Designing a minibinder against a Streptomyces signal peptidase I

The target is signal peptidase I from an unclassified Streptomyces, possibly a single domain of it: MTSDNLPYESSLSINDGLRISTGNAEDPLFSPHGGWFVGGFLSNLSGLRRDSSLAVKWGVHKAGEMREEPSSSAIENSLAILISGVFKLQFPGESPTQVILSERGDYVLFGPGVQHVWTALNNSVIVTIRWHVPSSAALEGS

The starting binder is: SEEEELRAMIEEAYERLFQLRNQDDENNAKGNSAGSAAVQAEIEEAEMMLLMLMEMLEQVQQQQQ

Predicted structure:
């Protein structure tokens, strides 16, 4: 079935105007950034993608793909939203210790310091959004 | 200005942090546990640097207000 692969098909090319940017999050341009396509750290991208106060990732995972080593962020909240597939997150030492995202729109939101691992139980697509916790609120309490 | 300098340092530290996170993800995908442990230490250092810089920026902004 090659008719669906006509040059006009399916994906927007990257187009970064001053007030509107378009594209496809699976564009190879974002592969060196691990699938992050919005974030102030994306020094090689144009202004709207770079000036955001948050980071957004489009994560494409094959069935069986996993992160073995626990990770966390000391400084950010993390929101993971299931777009498609079935995706398991485990939070050692937390309650709940496990969350399975199985329906489109299922999400989990967790804070700084929460250790996690994950497994794609089938081919999955996850949107991840991260933003920092203000340091003055965390350090001073005032 | 101090504020502009701190913002530039924060941006640089975030760029390094996300580069390290990408390296950590690649190590984990390849099953390289030794590489992941070394990069995790660098990530912790980068996160501590970011926290310190963000604290300094907030103090500068409060003094100017």
């Amino acid at each position: 079935m090659t008719s669906d692969n006509l040059p006009y098909e399916s994906s927007l090319s990257i187009n970064d105007g001053l007030r509107i940017s378009t594209g496809n999050a699976e564009d190879p341009l974002f592969s060196p950034h691990g699938g992050w396509f919005v974030g102030g750290f994306l020094s090689n991208l144009s202004g709207l993608r770079r000036d955001s106060s948050l980071a957004v990732k489009w994560g494409v995972h094959k069935a069986g793909e996993m992160r073995e080593e626990p990770s966390s962020s000391a400084i950010e909240n993390s929101l993971a939203i299931l777009i498609s597939g079935v995706f398991k997150l485990q939070f050692p030492g937390e309650s709940p210790t496990q969350v399975i995202l199985s329906e489109r729109g299922d999400y989990v939101l967790f804070g700084p310091g929460v250790q996690h691992v994950w497994t794609a139980l089938n081919n999955s697509v996850i949107v991840t959004i991260r933003w920092h916790v203000p340091s003055s609120a965390a350090l001073e309490g005032s | 200005s101090e504020e502009e300098e701190l913002r530039a340092m924060i941006e640089e530290a975030y760029e390094r942090l996300f580069q390290l996170r990408n390296q950590d993800d690649e190590n984990n995908a390849k099953g390289n546990s030794a590489g992941s442990a070394a990069v995790q230490a660098e990530i912790e250092e980068a996160e501590m640097m970011l926290l310190m810089l963000m604290e300094m920026l907030e103090q500068v902004q409060q003094q100017q207000q």

Every structure and every change in binding described here is a computer's prediction, not a measurement.

1. What happens when the binder's second helix takes L51A and M54Y? The variant is predicted to strengthen binding and becomes the reference, the design to beat. Alanine gives up most of the leucine's contact with target I75, while tyrosine rests against target H132, as methionine did. Binder Y14 also gains contact with target E76. An aromatic ring may suit the histidine better than a flexible chain, though neither mutation is tested alone.

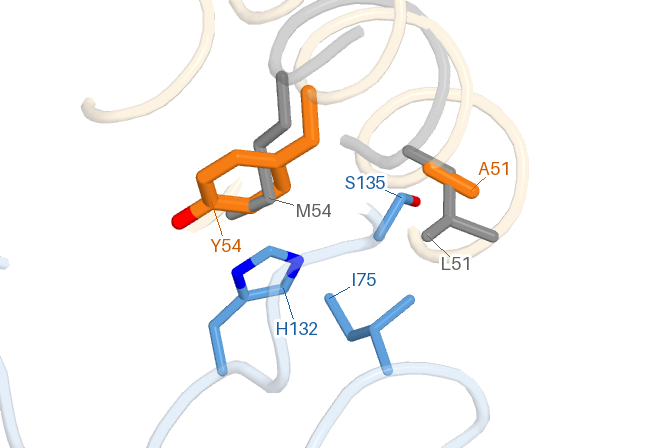
M54Y and L51A near target I75, H132 and S135, with old side chains in gray, new ones in orange and target residues in blue. Dashes in these pictures mark polar contacts in a single prediction; the text counts only contacts that most of the models share.

2. How does the first helix respond to F18L, R21E and D25N? Predicted binding weakens sharply, and the binder cannot be placed reliably. In the reference, F18 sits against target W36, F41 and A55, R21 forms a hydrogen bond with target S73 and a salt bridge with E76, and D25 pairs with target R67. Shrinking the hydrophobic side chain while undoing the charge pairs probably removes too much support.

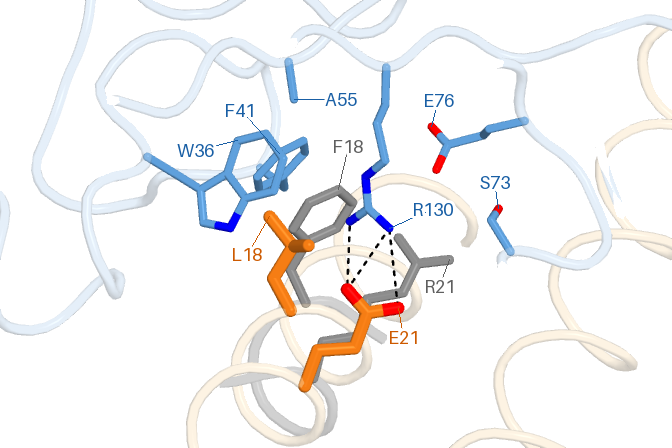
F18L and R21E with target W36, F41, A55, S73, E76 and R130.

3. What about D24P with E47M? This variant scores far below the reference, with no dependable bound structure. D24 had a salt bridge to target R67, and E47 lay along target S73 and A74, hydrogen bonding to the A74 backbone. Neither replacement can make the same polar interaction, and proline may also distort the first helix.

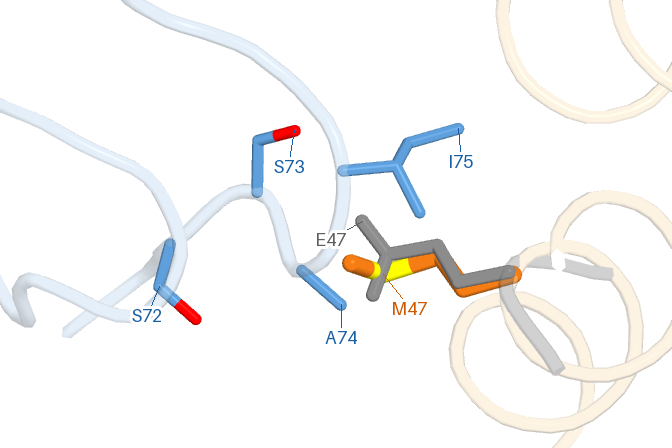
E47M, laid onto the earlier design's pose, with target S72, S73, A74 and I75.

4. And if E47M is paired with S36T instead? The pair is expected to hurt, though less severely. Threonine reaches target E69, where serine had no lasting contact. Methionine stays against target S73 but loses the contact and hydrogen bond with A74, a plausible cost. Since this variant still docks, D24P probably contributed to the previous collapse.

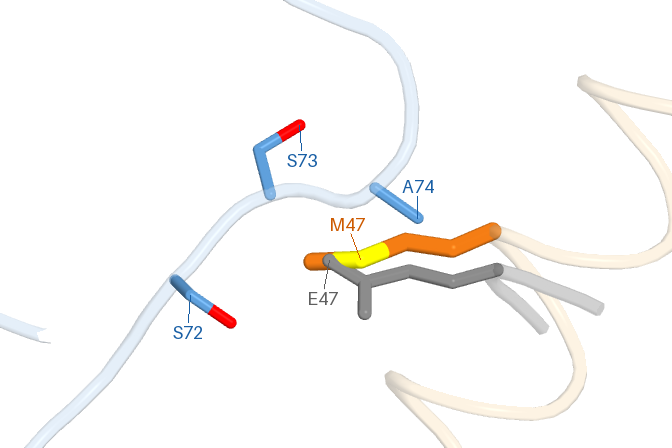
E47M beside target S72, S73 and A74.

5. Where do N28L and E47D lead? They give a poorer predicted binder. Aspartate keeps the glutamate's contacts, including the backbone hydrogen bond, while residue 28 shifts from target E69 to R67. Binder Y54 gains contact with target I75, but binder D25 loses its salt bridge to R67. Leucine may be disturbing that charged patch.

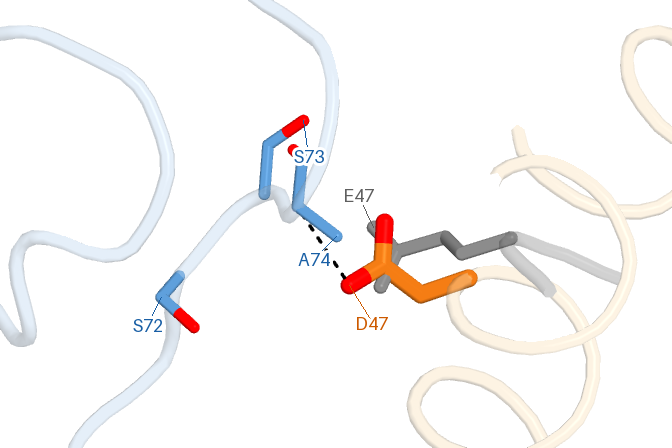
E47D beside target S72, S73 and A74.

6. What follows from E47K and Y54H in the second helix? The complex is predicted to be greatly destabilized, and no convincing arrangement emerges. Lysine cannot accept a hydrogen bond from the target's A74 backbone as glutamate can, and histidine offers target H132 a smaller, more polar ring. Either change could be responsible.

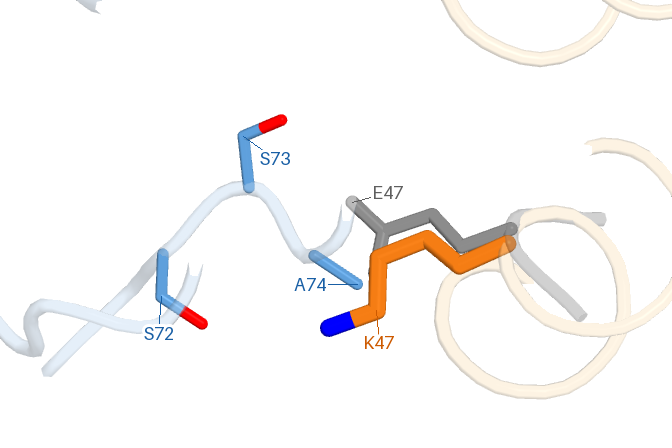
E47K, laid onto the earlier design's pose, with target S72, S73 and A74.

7. How do F18E and D25A fare? They score far below the reference, leaving the binder's position uncertain. Glutamate brings a charge to the hydrophobic patch of target W36, F41 and A55, where burial would be costly. Alanine, meanwhile, cannot form the salt bridge with target R67.

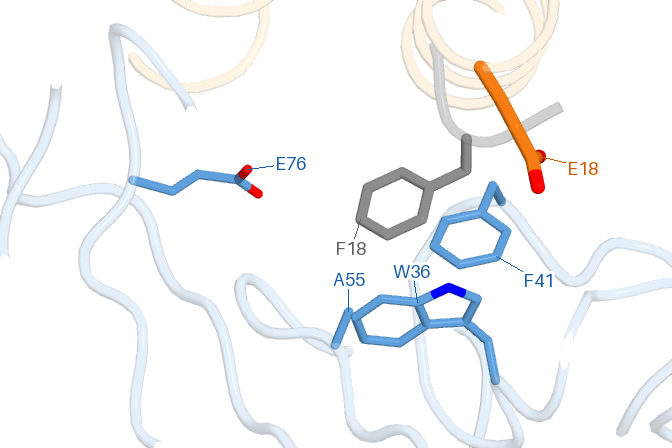
F18E with target W36, F41, A55 and E76.

8. What is the effect of E15F, R21A and Q40S? Binding is predicted to weaken greatly, with no trustworthy docking. E15 lay against target F41 and hydrogen bonded to S43, while R21 engaged target S73 and E76. Losing those polar interactions seems a likelier cause than shortening Q40, which only grazed target R67 and P70.

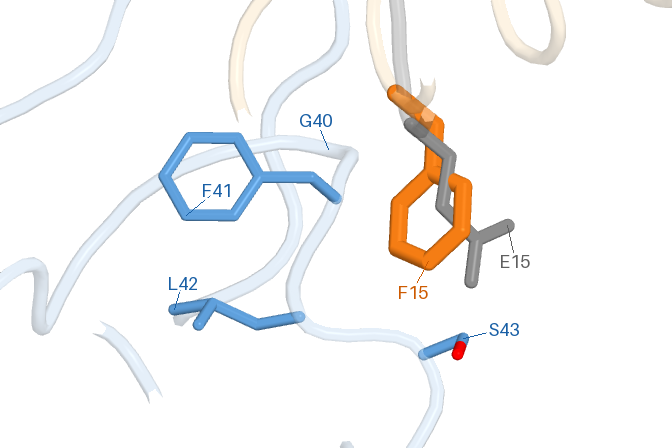
E15F with target G40, F41, L42 and S43.

9. Suppose the first helix takes F18Y, R21W and N28Y? The result is a poorer predicted binder, despite new contacts. Y18 keeps the hydrophobic patch and hydrogen bonds to target E76, Y28 touches target R67 and hydrogen bonds to E69, and binder Y54 reaches target I75. W21 leans on target S73 and R130 but lacks the arginine's hydrogen bond and salt bridge, a loss that may outweigh those gains.

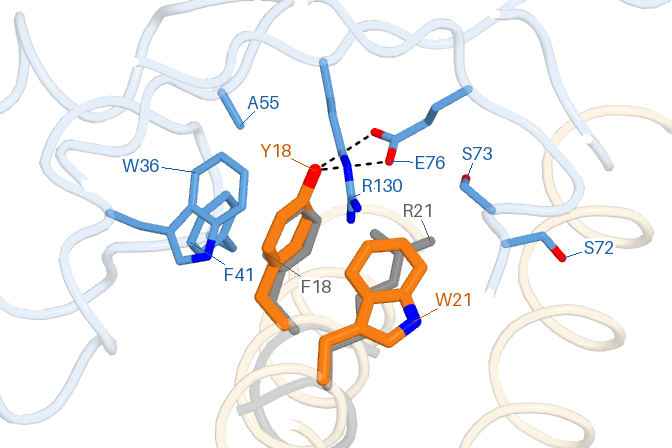
F18Y and R21W with target W36, F41, A55, S73, E76 and R130.

10. What do E15N and Y54D do? They are expected to hurt badly, and the binder finds no clear position. The shorter asparagine may not span target F41 and S43 as E15 did, and aspartate replaces the broad ring against target H132 with a small charged group.

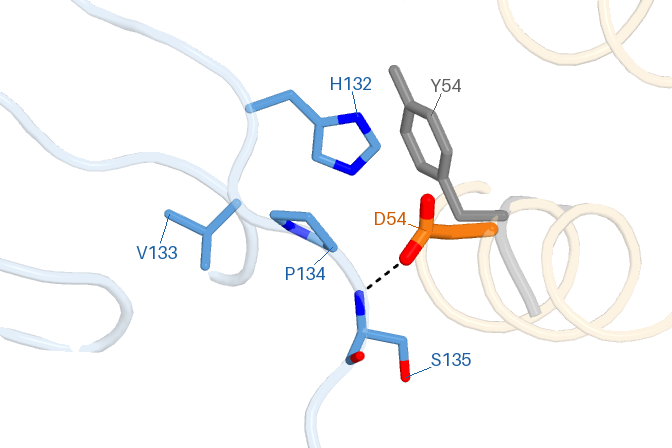
Y54D with target H132, V133, P134 and S135.

11. How does the second helix take Q40I, E47Q and E58L? This variant scores below the reference. Glutamine hydrogen bonds to the target backbone at S72 and A74 and stays against S73, though it fits less closely against A74. I40 only brushes target R67, and L58 loses the glutamate's faint contact with target P134 and S135. These modest shifts do not clearly explain the result.

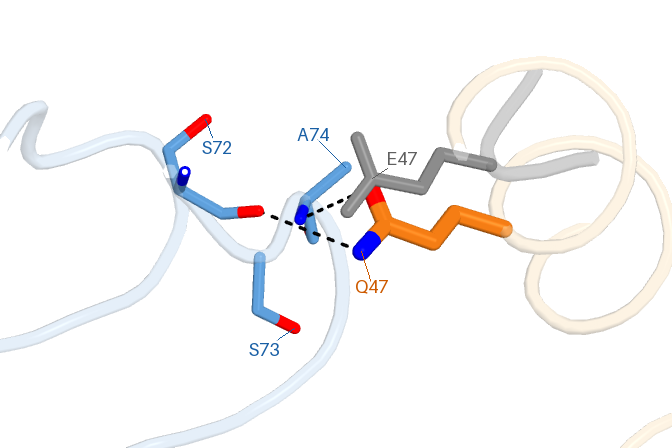
E47Q beside target S72, S73 and A74.

12. What comes of R21N, D25Y and Q62L? They are predicted to destabilize the complex severely, leaving no reliable structure. Q62 had no persistent contact, so suspicion falls on the other mutations, which remove the salt bridges to target E76 and R67.

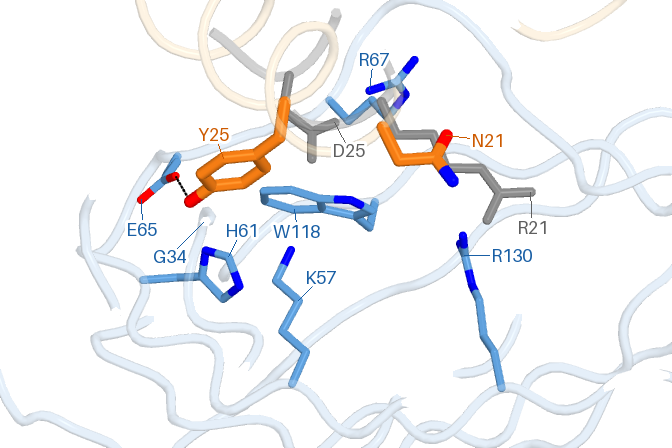
D25Y and R21N with target residues including K57, R67 and R130.

13. What if the mutations are R21K, Q40R and A51V? The variant is a much poorer predicted binder and cannot be docked with confidence. Lysine keeps the charge but may not engage target S73 and E76 together as arginine's broad tip does. Q40 and A51 made only glancing contacts, yet R40 could be repelled by target R67, and valine is less comfortable in a helix than alanine.

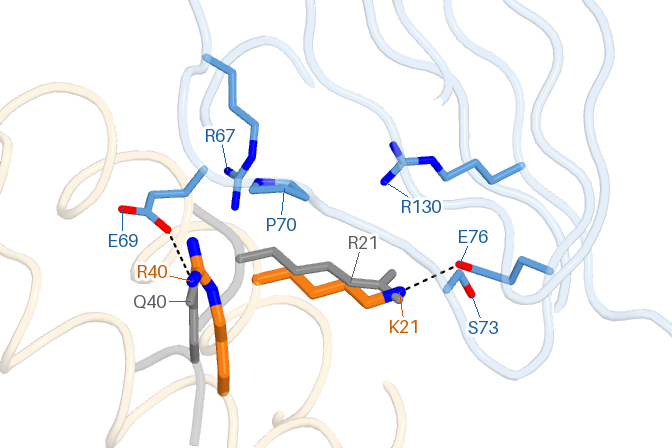
R21K and Q40R with target R67, E69, P70, S73, E76 and R130.

14. How do E15Y and E47I compare with the reference? They are predicted to weaken binding. Tyrosine stays against target F41 but loses the hydrogen bond to S43. Isoleucine covers target S73, A74 and I75 but loses the backbone hydrogen bond, and binder Y14 parts from target E76. Hydrophobic contact seems a poor substitute for these polar interactions.

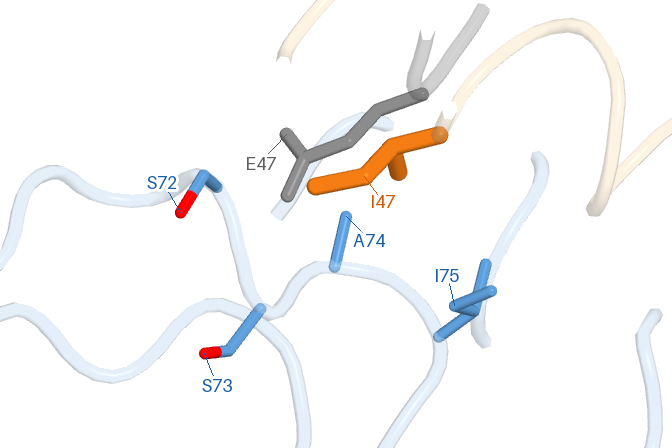
E47I with target S72, S73, A74 and I75.

15. What about R21K together with Y54Q? The pair scores far below the reference, with no credible bound arrangement. Glutamine removes the ring against target H132, and lysine again replaces the arginine that reached target S73 and E76. Both R21K variants fare badly, hinting that charge alone is not enough, though other mutations accompany it each time.

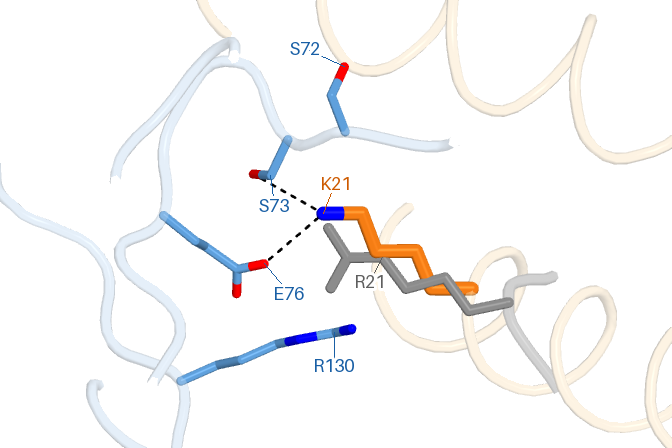
R21K with target S72, S73, E76 and R130.

16. What happens with F18W and E47D? The complex is predicted to be less stable. Tryptophan keeps target W36, F41 and A55 and extends to R130, aspartate preserves the contacts at 47, and binder Y54 gains target I75. However, binder N22 loses its hydrogen bond to the backbone of target H33. The larger ring may nudge the helix, or the shorter acid may fit less well.

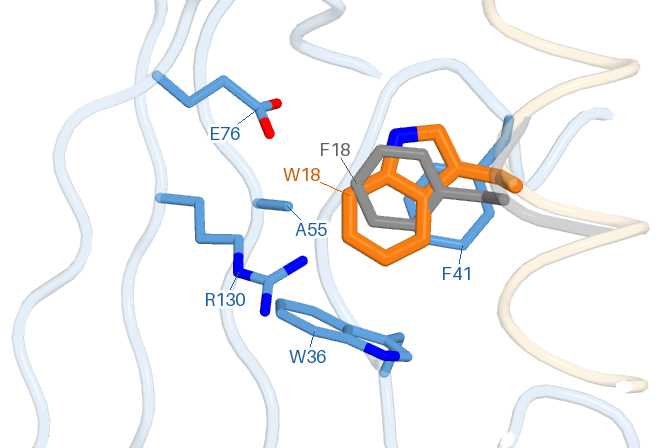
F18W with target W36, F41, A55, E76 and R130.

17. And Y14W with F18Y? These mutations are expected to help, and the variant becomes the reference. W14 keeps contact with target I75 and E76 and reaches H132, but gives up the tyrosine's hydrogen bond to E76. Y18 now supplies one, staying against target W36 and F41 while easing away from A55. The changes look complementary, and their result suggests that F18Y was not the main problem in variant 9.

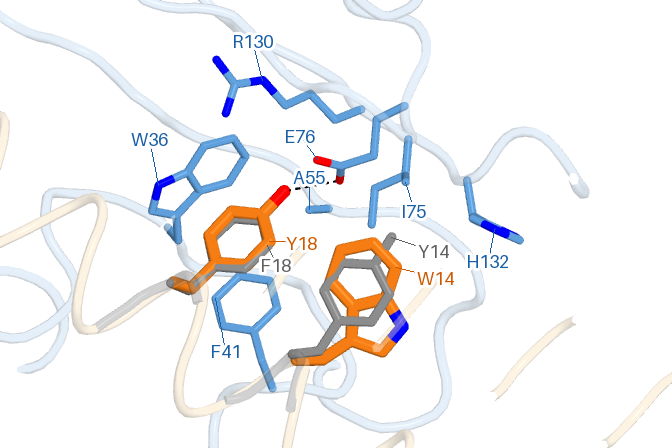
F18Y and Y14W with target W36, F41, A55, I75, E76, R130 and H132.

18. What do Q19G, S33K and A51M bring? The variant scores above the reference and replaces it. Residue 19 has no lasting target contact before or after, and K33 only skims target E69, as serine did. The visible change is at 51, where alanine touched target L139 and methionine lies against I75. That flexible hydrophobic contact is a plausible source of the gain, but it is not isolated.

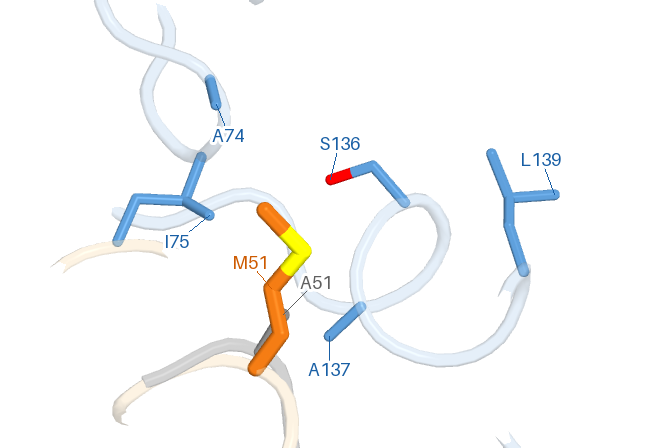
A51M with target A74, I75, S136, A137 and L139.

19. What is the effect of N28S, K30Q and Q40R? Predicted binding is essentially unchanged, so the reference stays. Serine loosens the asparagine's contact with target R67 and E69, and residue 30 remains away from the target. R40 trades a hydrogen bond to the target's P70 backbone for a salt bridge with E69, but sits near the like charge of R67. Gains and losses may cancel.

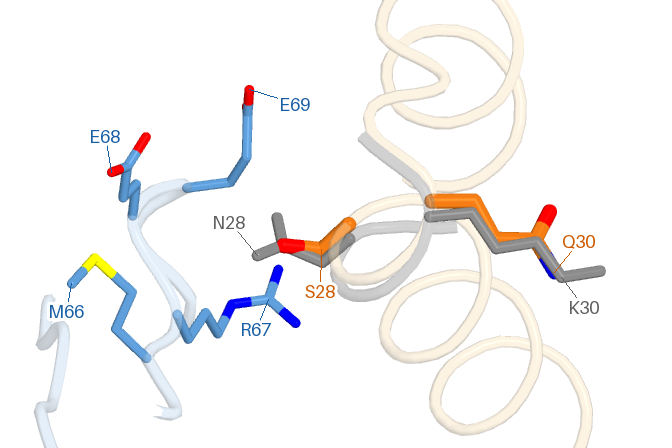
N28S and K30Q with target M66, R67, E68 and E69.

The best design is variant 18, which carries Y14W, F18Y, Q19G, S33K, L51M and M54Y relative to the start. It is a far better predicted binder than the starting design, with a confidently modelled interface, and its sequence is: SEEEELRAMIEEAWERLYGLRNQDDENNAKGNKAGSAAVQAEIEEAEMMLMMLYEMLEQVQQQQQ

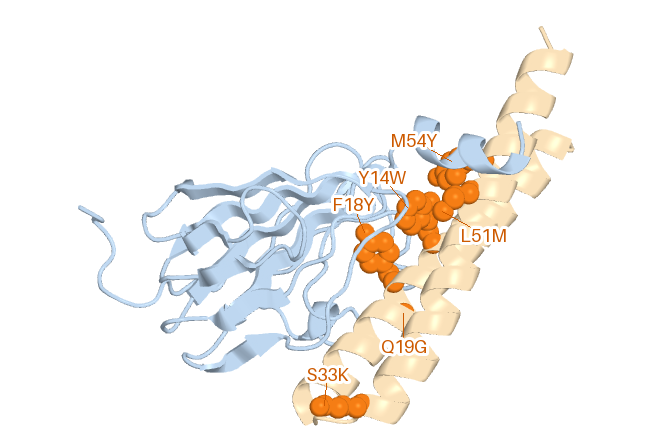
The final complex, with the target in pale blue, the binder in pale orange and side chains that differ from the start as orange spheres.

So what does this target want from a binder? The predictions favor aromatic rings at three binder positions: tryptophan at 14 against target I75, E76 and H132, tyrosine at 18 against target W36, F41 and A55 with its hydroxyl on E76, and tyrosine at 54 against target H132. Hydrophobic L50 and M51 of the binder complete the cover over target I75.

Around these, the predictions favor well-matched polar groups. Binder R21 engages target S73 and E76, despite the nearby positive charge of R130. Binder D24 and D25 pair with target R67, with D25 also reaching K57, and binder E11 pairs with target R50. Binder E15 hydrogen bonds to target S43, and binder E47 to the A74 backbone. Positions 28 and 40 appear more tolerant.

Because every variant combines mutations, the warnings are inferences. The predictions argue against replacing R21, even with lysine, against removing the acids at 15, 24 and 25, and against exchanging E47, even for close relatives. They also disfavor proline within the first helix, non-aromatic residues at 18, smaller polar residues at 54, and extra bulk gained at the cost of a hydrogen bond to the target backbone or a salt bridge.